Designing an antibody Fv against a DinB superfamily protein

The target is a DinB superfamily protein from Flavobacteriales: MRKEDLSKTEFNPYYQTYIDKSGDLTLHSGLKINGDKTIAFLESIPEEKLEYRYVEGKWTIKEIILHLIDTERIFAYRALCIARHDQSVFPGFDQDEYVVQSNANQRHIDSLIDEYKAVRHSTIILFGSMLSTDLCRIGTASESDISPRAIAFITIGHENHHCDIIKERYL

The starting Fv, numbered sequentially along each chain: VH: QVQLQQSRAELARPGASVKMSCKASGYTSGDYIIQWVKQRPGQALEWIGYIDIDTDSTKNNQKFKDKATLTADKSSSTAYMQLSSLTSDDSAVYYCARRTPDNVYWGQGTTLTVSS VL: DIVLTQSPAILSVTPGDSVSLSCRASQSISRYLHWYQQRSHESPRLLITYASKLKSGIPSRFSGNGSGTDFTLNINSVETEDFGMYFCQQMFDLAFTFGGGTKLEIK

Backbone model:
Amino acid sequence: MRKEDLSKTEFNPYYQTYIDKSGDLTLHSGLKINGDKTIAFLESIPEEKLEYRYVEGKWTIKEIILHLIDTERIFAYRALCIARHDQSVFPGFDQDEYVVQSNANQRHIDSLIDEYKAVRHSTIILFGSMLSTDLCRIGTASESDISPRAIAFITIGHENHHCDIIKERYL
Amino acid sequence: QVQLQQSRAELARPGASVKMSCKASGYTSGDYIIQWVKQRPGQALEWIGYIDIDTDSTKNNQKFKDKATLTADKSSSTAYMQLSSLTSDDSAVYYCARRTPDNVYWGQGTTLTVSS
Amino acid sequence: DIVLTQSPAILSVTPGDSVSLSCRASQSISRYLHWYQQRSHESPRLLITYASKLKSGIPSRFSGNGSGTDFTLNINSVETEDFGMYFCQQMFDLAFTFGGGTKLEIK
Repeated sequence: MRKEDLSKTEFNPYYQTYIDKSGDLTLHSGLKINGDKTIAFLESIPEEKLEYRYVEGKWTIKEIILHLIDTERIFAYRALCIARHDQSVFPGFDQDEYVVQSNANQRHIDSLIDEYKAVRHSTIILFGSMLSTDLCRIGTASESDISPRAIAFITIGHENHHCDIIKERYL
Repeated sequence: QVQLQQSRAELARPGASVKMSCKASGYTSGDYIIQWVKQRPGQALEWIGYIDIDTDSTKNNQKFKDKATLTADKSSSTAYMQLSSLTSDDSAVYYCARRTPDNVYWGQGTTLTVSS
Repeated sequence: DIVLTQSPAILSVTPGDSVSLSCRASQSISRYLHWYQQRSHESPRLLITYASKLKSGIPSRFSGNGSGTDFTLNINSVETEDFGMYFCQQMFDLAFTFGGGTKLEIK
């Protein structure tokens, strides 16, 4: 499956820009290859930059990394539930409050990267277990329709977006 | 949380140009797509266009393609709108706005008065 | 291009009346419609998201329904603070398209 297979009704239009940033790979290859690329990039970040804020009030790089991890867990949970025919309506989450409560800056970068790796591995296995019909199933998050396959491309595009921000504004 | 702070009211003469700003504050993981909206007194809200602060990508309502120029400064998270060749029809309140899946955040508005 | 048509343009009522405001889309927009209230000299205030979800802090006398092309904002027992302009906005794409508005005024 590729991002071009998505119908316009499989995701909130808010996510279109993330899907556009997800690259040209298939869903399964994208999760693996983009994950490896993200890990290599995170490992390359100079230690002195990890708690830098390019403007007062913006996140540090550690906070961005934890935001990626938290977001992927929440998205994977939604994908799991939708694939299982769970009819729940999934709420949004307050990403700013999650970052505030996370204590990300008190963590060592190796711990954050290890958590990223564990979460991505879980995501890869979960999506690898889904049938094509599971991947196309429609559920509801924040009052809008979403499919597991849309979630996968949003996850890839979202991490690329934040990696680009780190490159352009922090390094 | 997210707040959009717009520049102060402007007074201008016909034929001039003005540039107004919209500064986004707070944390966000989403794209910084800033919408611009015009409202003349007692009139409907008119969509002008949007800009993605991160990429400088824009889309304009065709009605405003020669009137409004959208730019951004990603280091300060600020969007700008320049209105050119001003006429009395440009006298209005101009809003910036930003959407998320759960909300739409509005700036306080910038009033432009064009008079001779 | 998505066009939103609001009706009526003006609605004159007495406080205590119940009213319905209509918004029609030129194509299906699913439930991707928001409703706003705007009082004189104020920024638009978001009332309803996704056709029917009442925003936190908005009085329960406001409600919304509809999907596809036909949408309704209901105000049960209009209060004096409710007079003003009401706009619908489509959220089906990234463009901020608005209806022409309905003015709710005292009779």

Every structure and outcome here comes from a computed prediction, and none from an experiment.

1. Problem: In CDR-H1, heavy-chain G30 grazes target Y18, Q95 and H161, while heavy-chain D31 hydrogen-bonds to T17 and H161 and forms a salt bridge with K21. What do G30D and D31N do? Solution: They bring a large predicted gain, and this design becomes the template, the best so far. Heavy-chain D30 hydrogen-bonds to target Y18 and Q95, and heavy-chain N31 keeps the T17 bond and rests against Y18. The added contacts probably outweigh the lost salt bridge, though neither swap is tested alone.

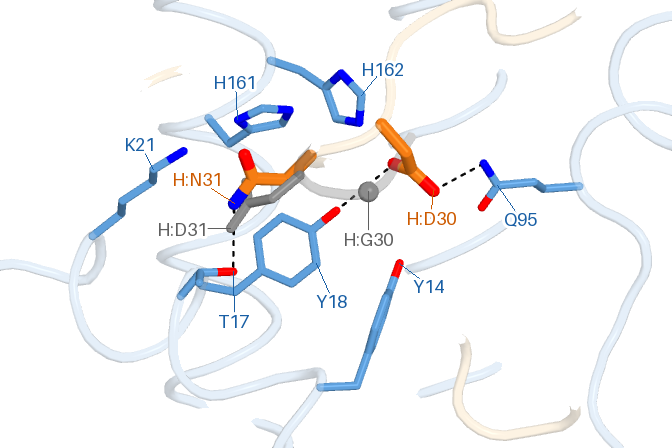
Heavy-chain G30D and D31N near target T17, Y18, K21, Q95 and H161, with old side chains gray, new ones orange and target residues blue. In every panel, a dashed line is a polar contact in that particular model; a bond that most other predictions lack is treated as absent in the text.

2. Problem: Heavy-chain P101 in CDR-H3 lies against target Y14 and Y15. Light-chain R31 in CDR-L1 pairs with target D145 and hydrogen-bonds to the E143 backbone. What follows from P101R and R31G? Solution: A large predicted loss leaves the template unchanged. The complex cannot be modelled reliably, so blaming the removal of proline packing or of the salt bridge is only an inference.

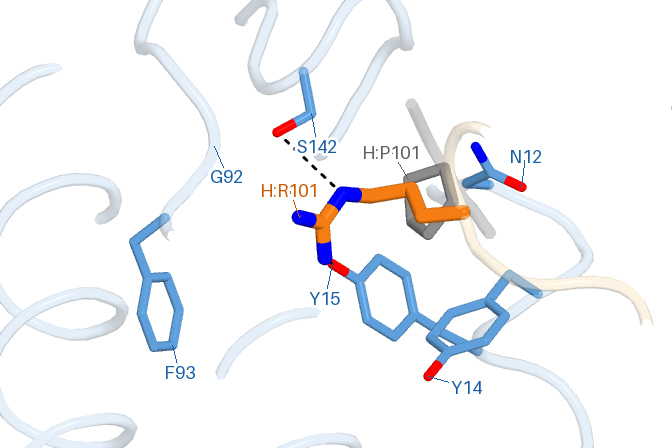
Heavy-chain P101R near target N12, Y14 and Y15.

3. Problem: Light-chain Y50 in CDR-L2 hydrogen-bonds to target N12 and leans on E143 and S144. How does Y50S fare alongside light-chain R31K, at the salt bridge to D145? Solution: The predicted loss is large, and both swaps are dropped. No dependable pose emerges. Serine may be too short to replace the ring, or lysine may not reproduce arginine's hydrogen bonds.

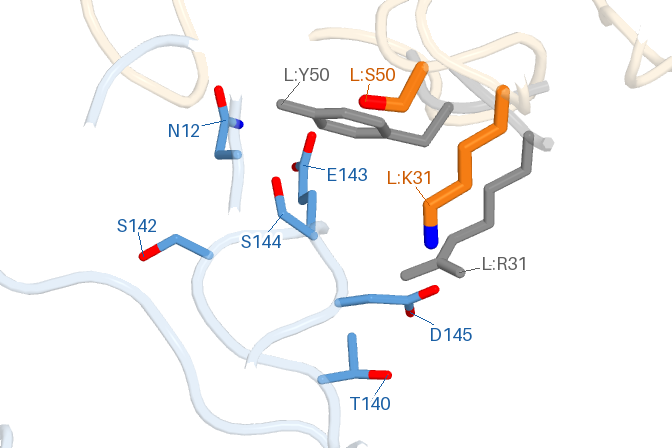
Light-chain R31K and Y50S near target N12, E143, S144 and D145.

4. Problem: Light-chain K53 in CDR-L2 forms a salt bridge with target E143. What happens with K53F? Solution: This round gives a predicted gain, and the swap joins the template. The ring stays against target E143 and also reaches V89, suggesting that nonpolar contact is worth more here than the charge pair.

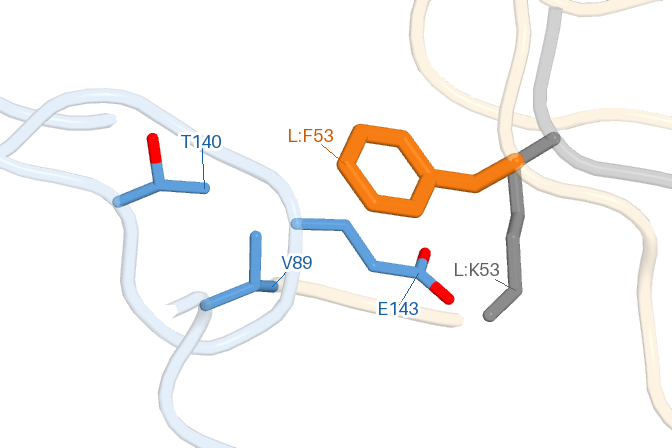
Light-chain K53F near target V89, T140 and E143.

5. Problem: Heavy-chain S29 in CDR-H1 hydrogen-bonds through its backbone to target H161, and light-chain F53 touches V89 and E143. What about S29L with F53K? Solution: The pair yields a predicted loss and is set aside. Leucine nestles among target Y54, K58, W59, I64, I165 and Y170, while lysine regains the E143 salt bridge but leaves V89. Undoing the previous round plausibly costs more than any benefit from leucine.

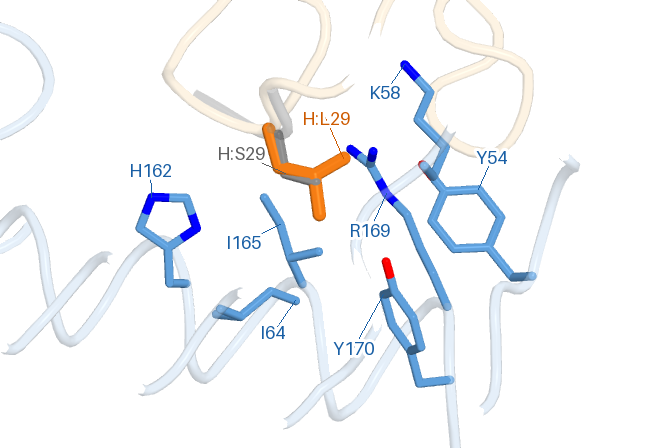
Heavy-chain S29L near target Y54, K58, I64, I165 and Y170.

6. Problem: Light-chain Y32 in CDR-L1 contacts target N12, P13 and S144 and hydrogen-bonds to the D145 backbone. Light-chain K55 in CDR-L2 just brushes E143. What do Y32W and K55R bring? Solution: They bring a large predicted loss, so the template stands. Arginine pairs with target E143 and tryptophan reaches F11, but the D145 backbone bond disappears. Light-chain R31 also loses its bonds to E143 and D145, and light-chain Y50 its bond to N12. The bulkier ring may disrupt this polar network.

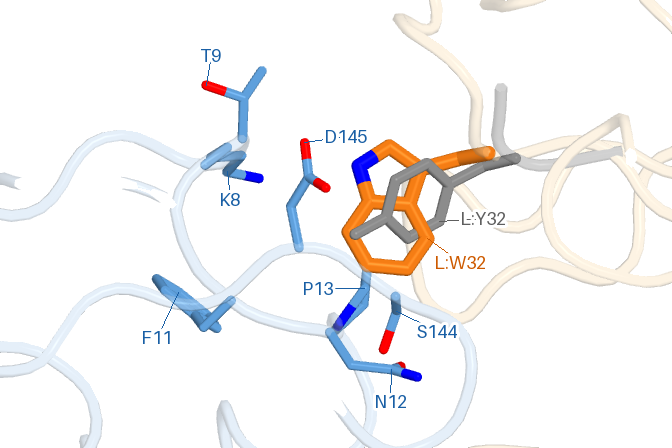
Light-chain Y32W near target F11, N12, P13, S144 and D145.

7. Problem: Heavy-chain Y27 in CDR-H1 rests on target G57, W59 and D96. What if Y27F accompanies light-chain Y32L, replacing the tyrosine bonded to target D145? Solution: The result is a predicted loss, and neither is kept. Phenylalanine only skims target K58, leucine only skims P13, and heavy-chain D30 loses a hydrogen bond to H158. Thinner contact at either site could be responsible.

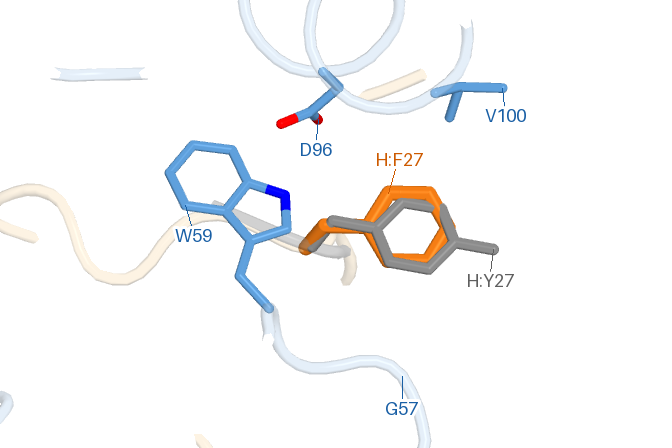
Heavy-chain Y27F near target G57, W59 and D96.

8. Problem: Heavy-chain D54 in CDR-H2 forms a salt bridge with target R169, and heavy-chain S29 has its backbone bond to H161. How do S29L and D54N fare together? Solution: A predicted gain carries both into the template. Leucine keeps the backbone bond and settles against target W59, I64, I165 and Y170, while asparagine makes a backbone hydrogen bond to R169. Filling that hydrophobic pocket probably helps, although the two contributions cannot be separated.

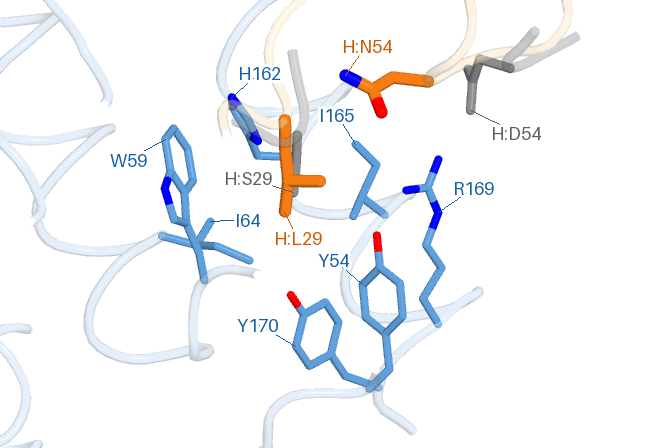
Heavy-chain S29L and D54N near target W59, I64, I165, R169 and Y170.

9. Problem: Heavy-chain T28 in CDR-H1 touches target W59 and bonds through its backbone to D96. Heavy-chain V104 in CDR-H3 has no lasting target contact. What comes of T28S and V104I? Solution: The template stays, as the pair gives a predicted loss. Serine retains both contacts and adds a hydrogen bond to target Q95, and isoleucine finds no steady partner. The contacts do not explain this result.

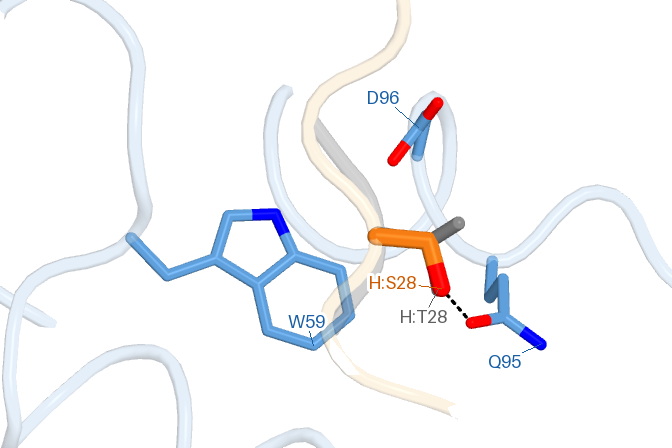
Heavy-chain T28S near target W59, Q95 and D96.

10. Problem: Heavy-chain R99 in CDR-H3 hydrogen-bonds to target N12. What does R99F do alongside heavy-chain T28L, at the contact with target W59 and D96? Solution: This round ends in a predicted loss, and both are discarded. Phenylalanine trades the N12 bond for contact with target Y14. Leucine lies against Q95 and D96, without the W59 contact or the backbone bond. The new packing apparently fails to repay the lost hydrogen bonds.

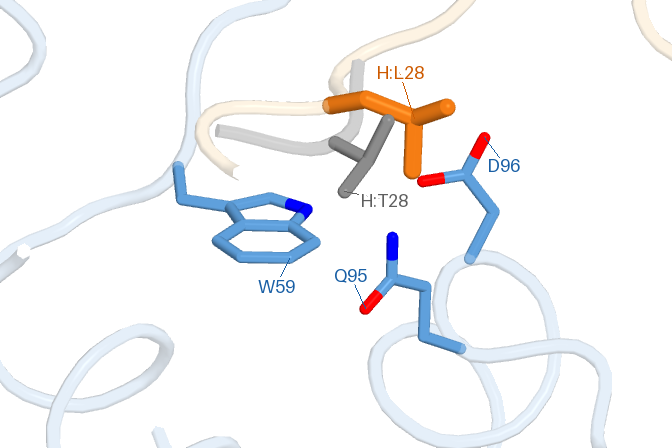
Heavy-chain T28L near target W59, Q95 and D96.

11. Problem: Heavy-chain Y27 now lies on target G57 and K58, with a backbone bond to D96, and light-chain Y50 still bonds to N12. What is the effect of Y27K and Y50L? Solution: A large predicted loss rules the pair out. Lysine makes only glancing contacts. Leucine still touches target E143 and S144 but lacks the N12 bond, and light-chain Y32 lets go of S144 and D145. That loosened network may matter, as may a positive charge near target K58.

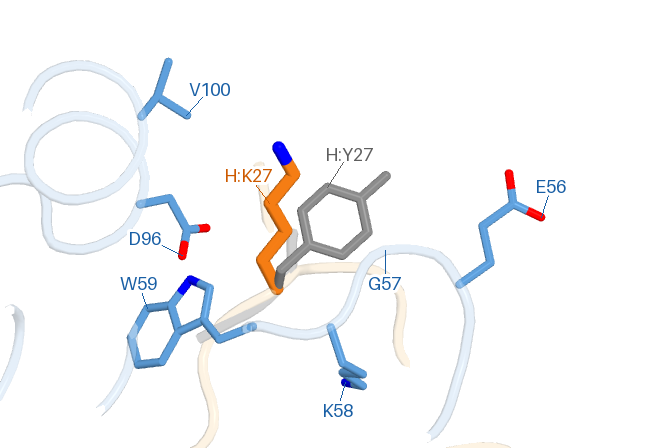
Heavy-chain Y27K near target G57, K58, W59 and D96.

12. Problem: Light-chain R31 holds target D145 and the E143 backbone. What does R31Y do alone? Solution: It produces a predicted loss and is not adopted. Tyrosine contacts target S144 and hydrogen-bonds to D145, but the salt bridge goes, as does the bond from light-chain Y32 to D145. This acidic patch seems to prefer arginine, consistent with rounds 2 and 3.

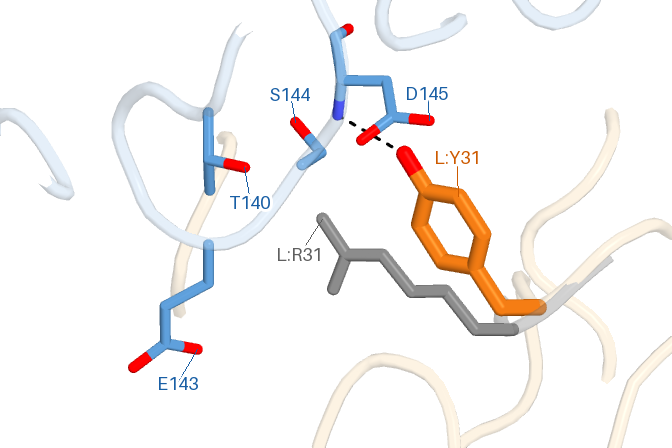
Light-chain R31Y near target E143, S144 and D145.

13. Problem: Light-chain M91 in CDR-L3 grazes target P13. What happens when M91V joins heavy-chain Y27I, replacing the ring on target G57 and K58? Solution: The prediction is about level, and the template is retained. Isoleucine keeps the backbone bond to target D96 and leans on that residue, while valine still grazes P13. A ring at heavy-chain 27 therefore looks dispensable, at least in this pairing.

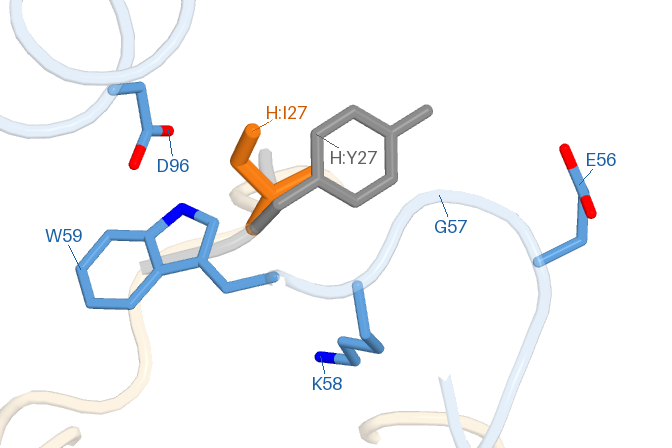
Heavy-chain Y27I near target G57, K58 and D96.

14. Problem: Light-chain S52 in CDR-L2 makes no consistent contact with the target. What does S52K change? Solution: There is essentially no predicted change, and the template keeps serine. Lysine finds no regular partner either, which probably explains the tie.

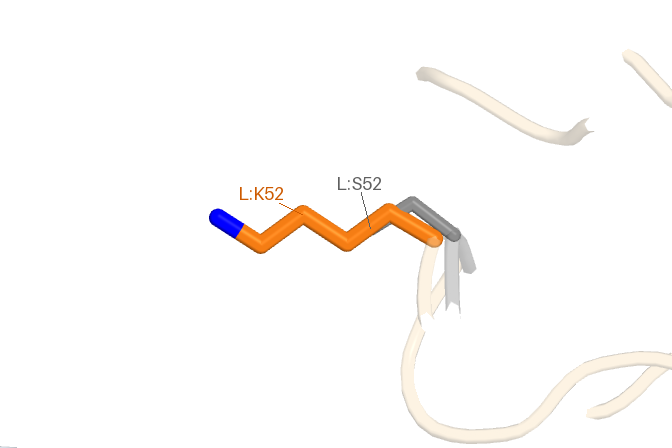
Light-chain S52K, with no target residue near enough to draw.

The best design is the round 8 template, a large predicted gain over the start, carrying heavy-chain S29L, G30D, D31N and D54N and light-chain K53F: VH: QVQLQQSRAELARPGASVKMSCKASGYTLDNYIIQWVKQRPGQALEWIGYIDINTDSTKNNQKFKDKATLTADKSSSTAYMQLSSLTSDDSAVYYCARRTPDNVYWGQGTTLTVSS VL: DIVLTQSPAILSVTPGDSVSLSCRASQSISRYLHWYQQRSHESPRLLITYASFLKSGIPSRFSGNGSGTDFTLNINSVETEDFGMYFCQQMFDLAFTFGGGTKLEIK

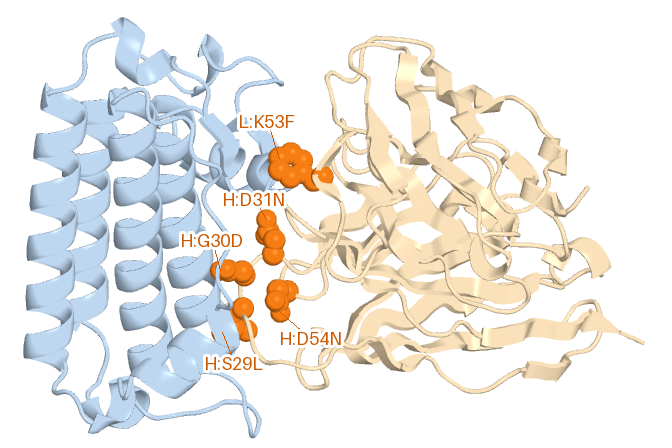
The final complex, with the target pale blue, the binder pale orange and side chains that differ from the start as orange spheres.

What does this target want from a binder? In CDR-H1, the predictions favor hydrophobic heavy-chain L29 in the pocket of target W59, I64, I165 and Y170, followed by compact polar residues. Heavy-chain D30 bonds to target H67, Q95, H158 and H162, and heavy-chain N31 engages Y14, T17 and Y18. In CDR-H3, they favor keeping heavy-chain R99 bonded to target N12 and heavy-chain P101 against Y14 and Y15. All this heavy-chain evidence comes from paired swaps.

Around target E143 to D145, the predictions favor light-chain R31 for its charge and hydrogen bonding, light-chain Y32 and Y50 for rings that also hydrogen-bond, and nonpolar light-chain F53 to reach target V89. They disfavor shrinking or enlarging those tyrosines, at least in the pairs tried, and giving up the bonds to target N12 and D145 for extra packing.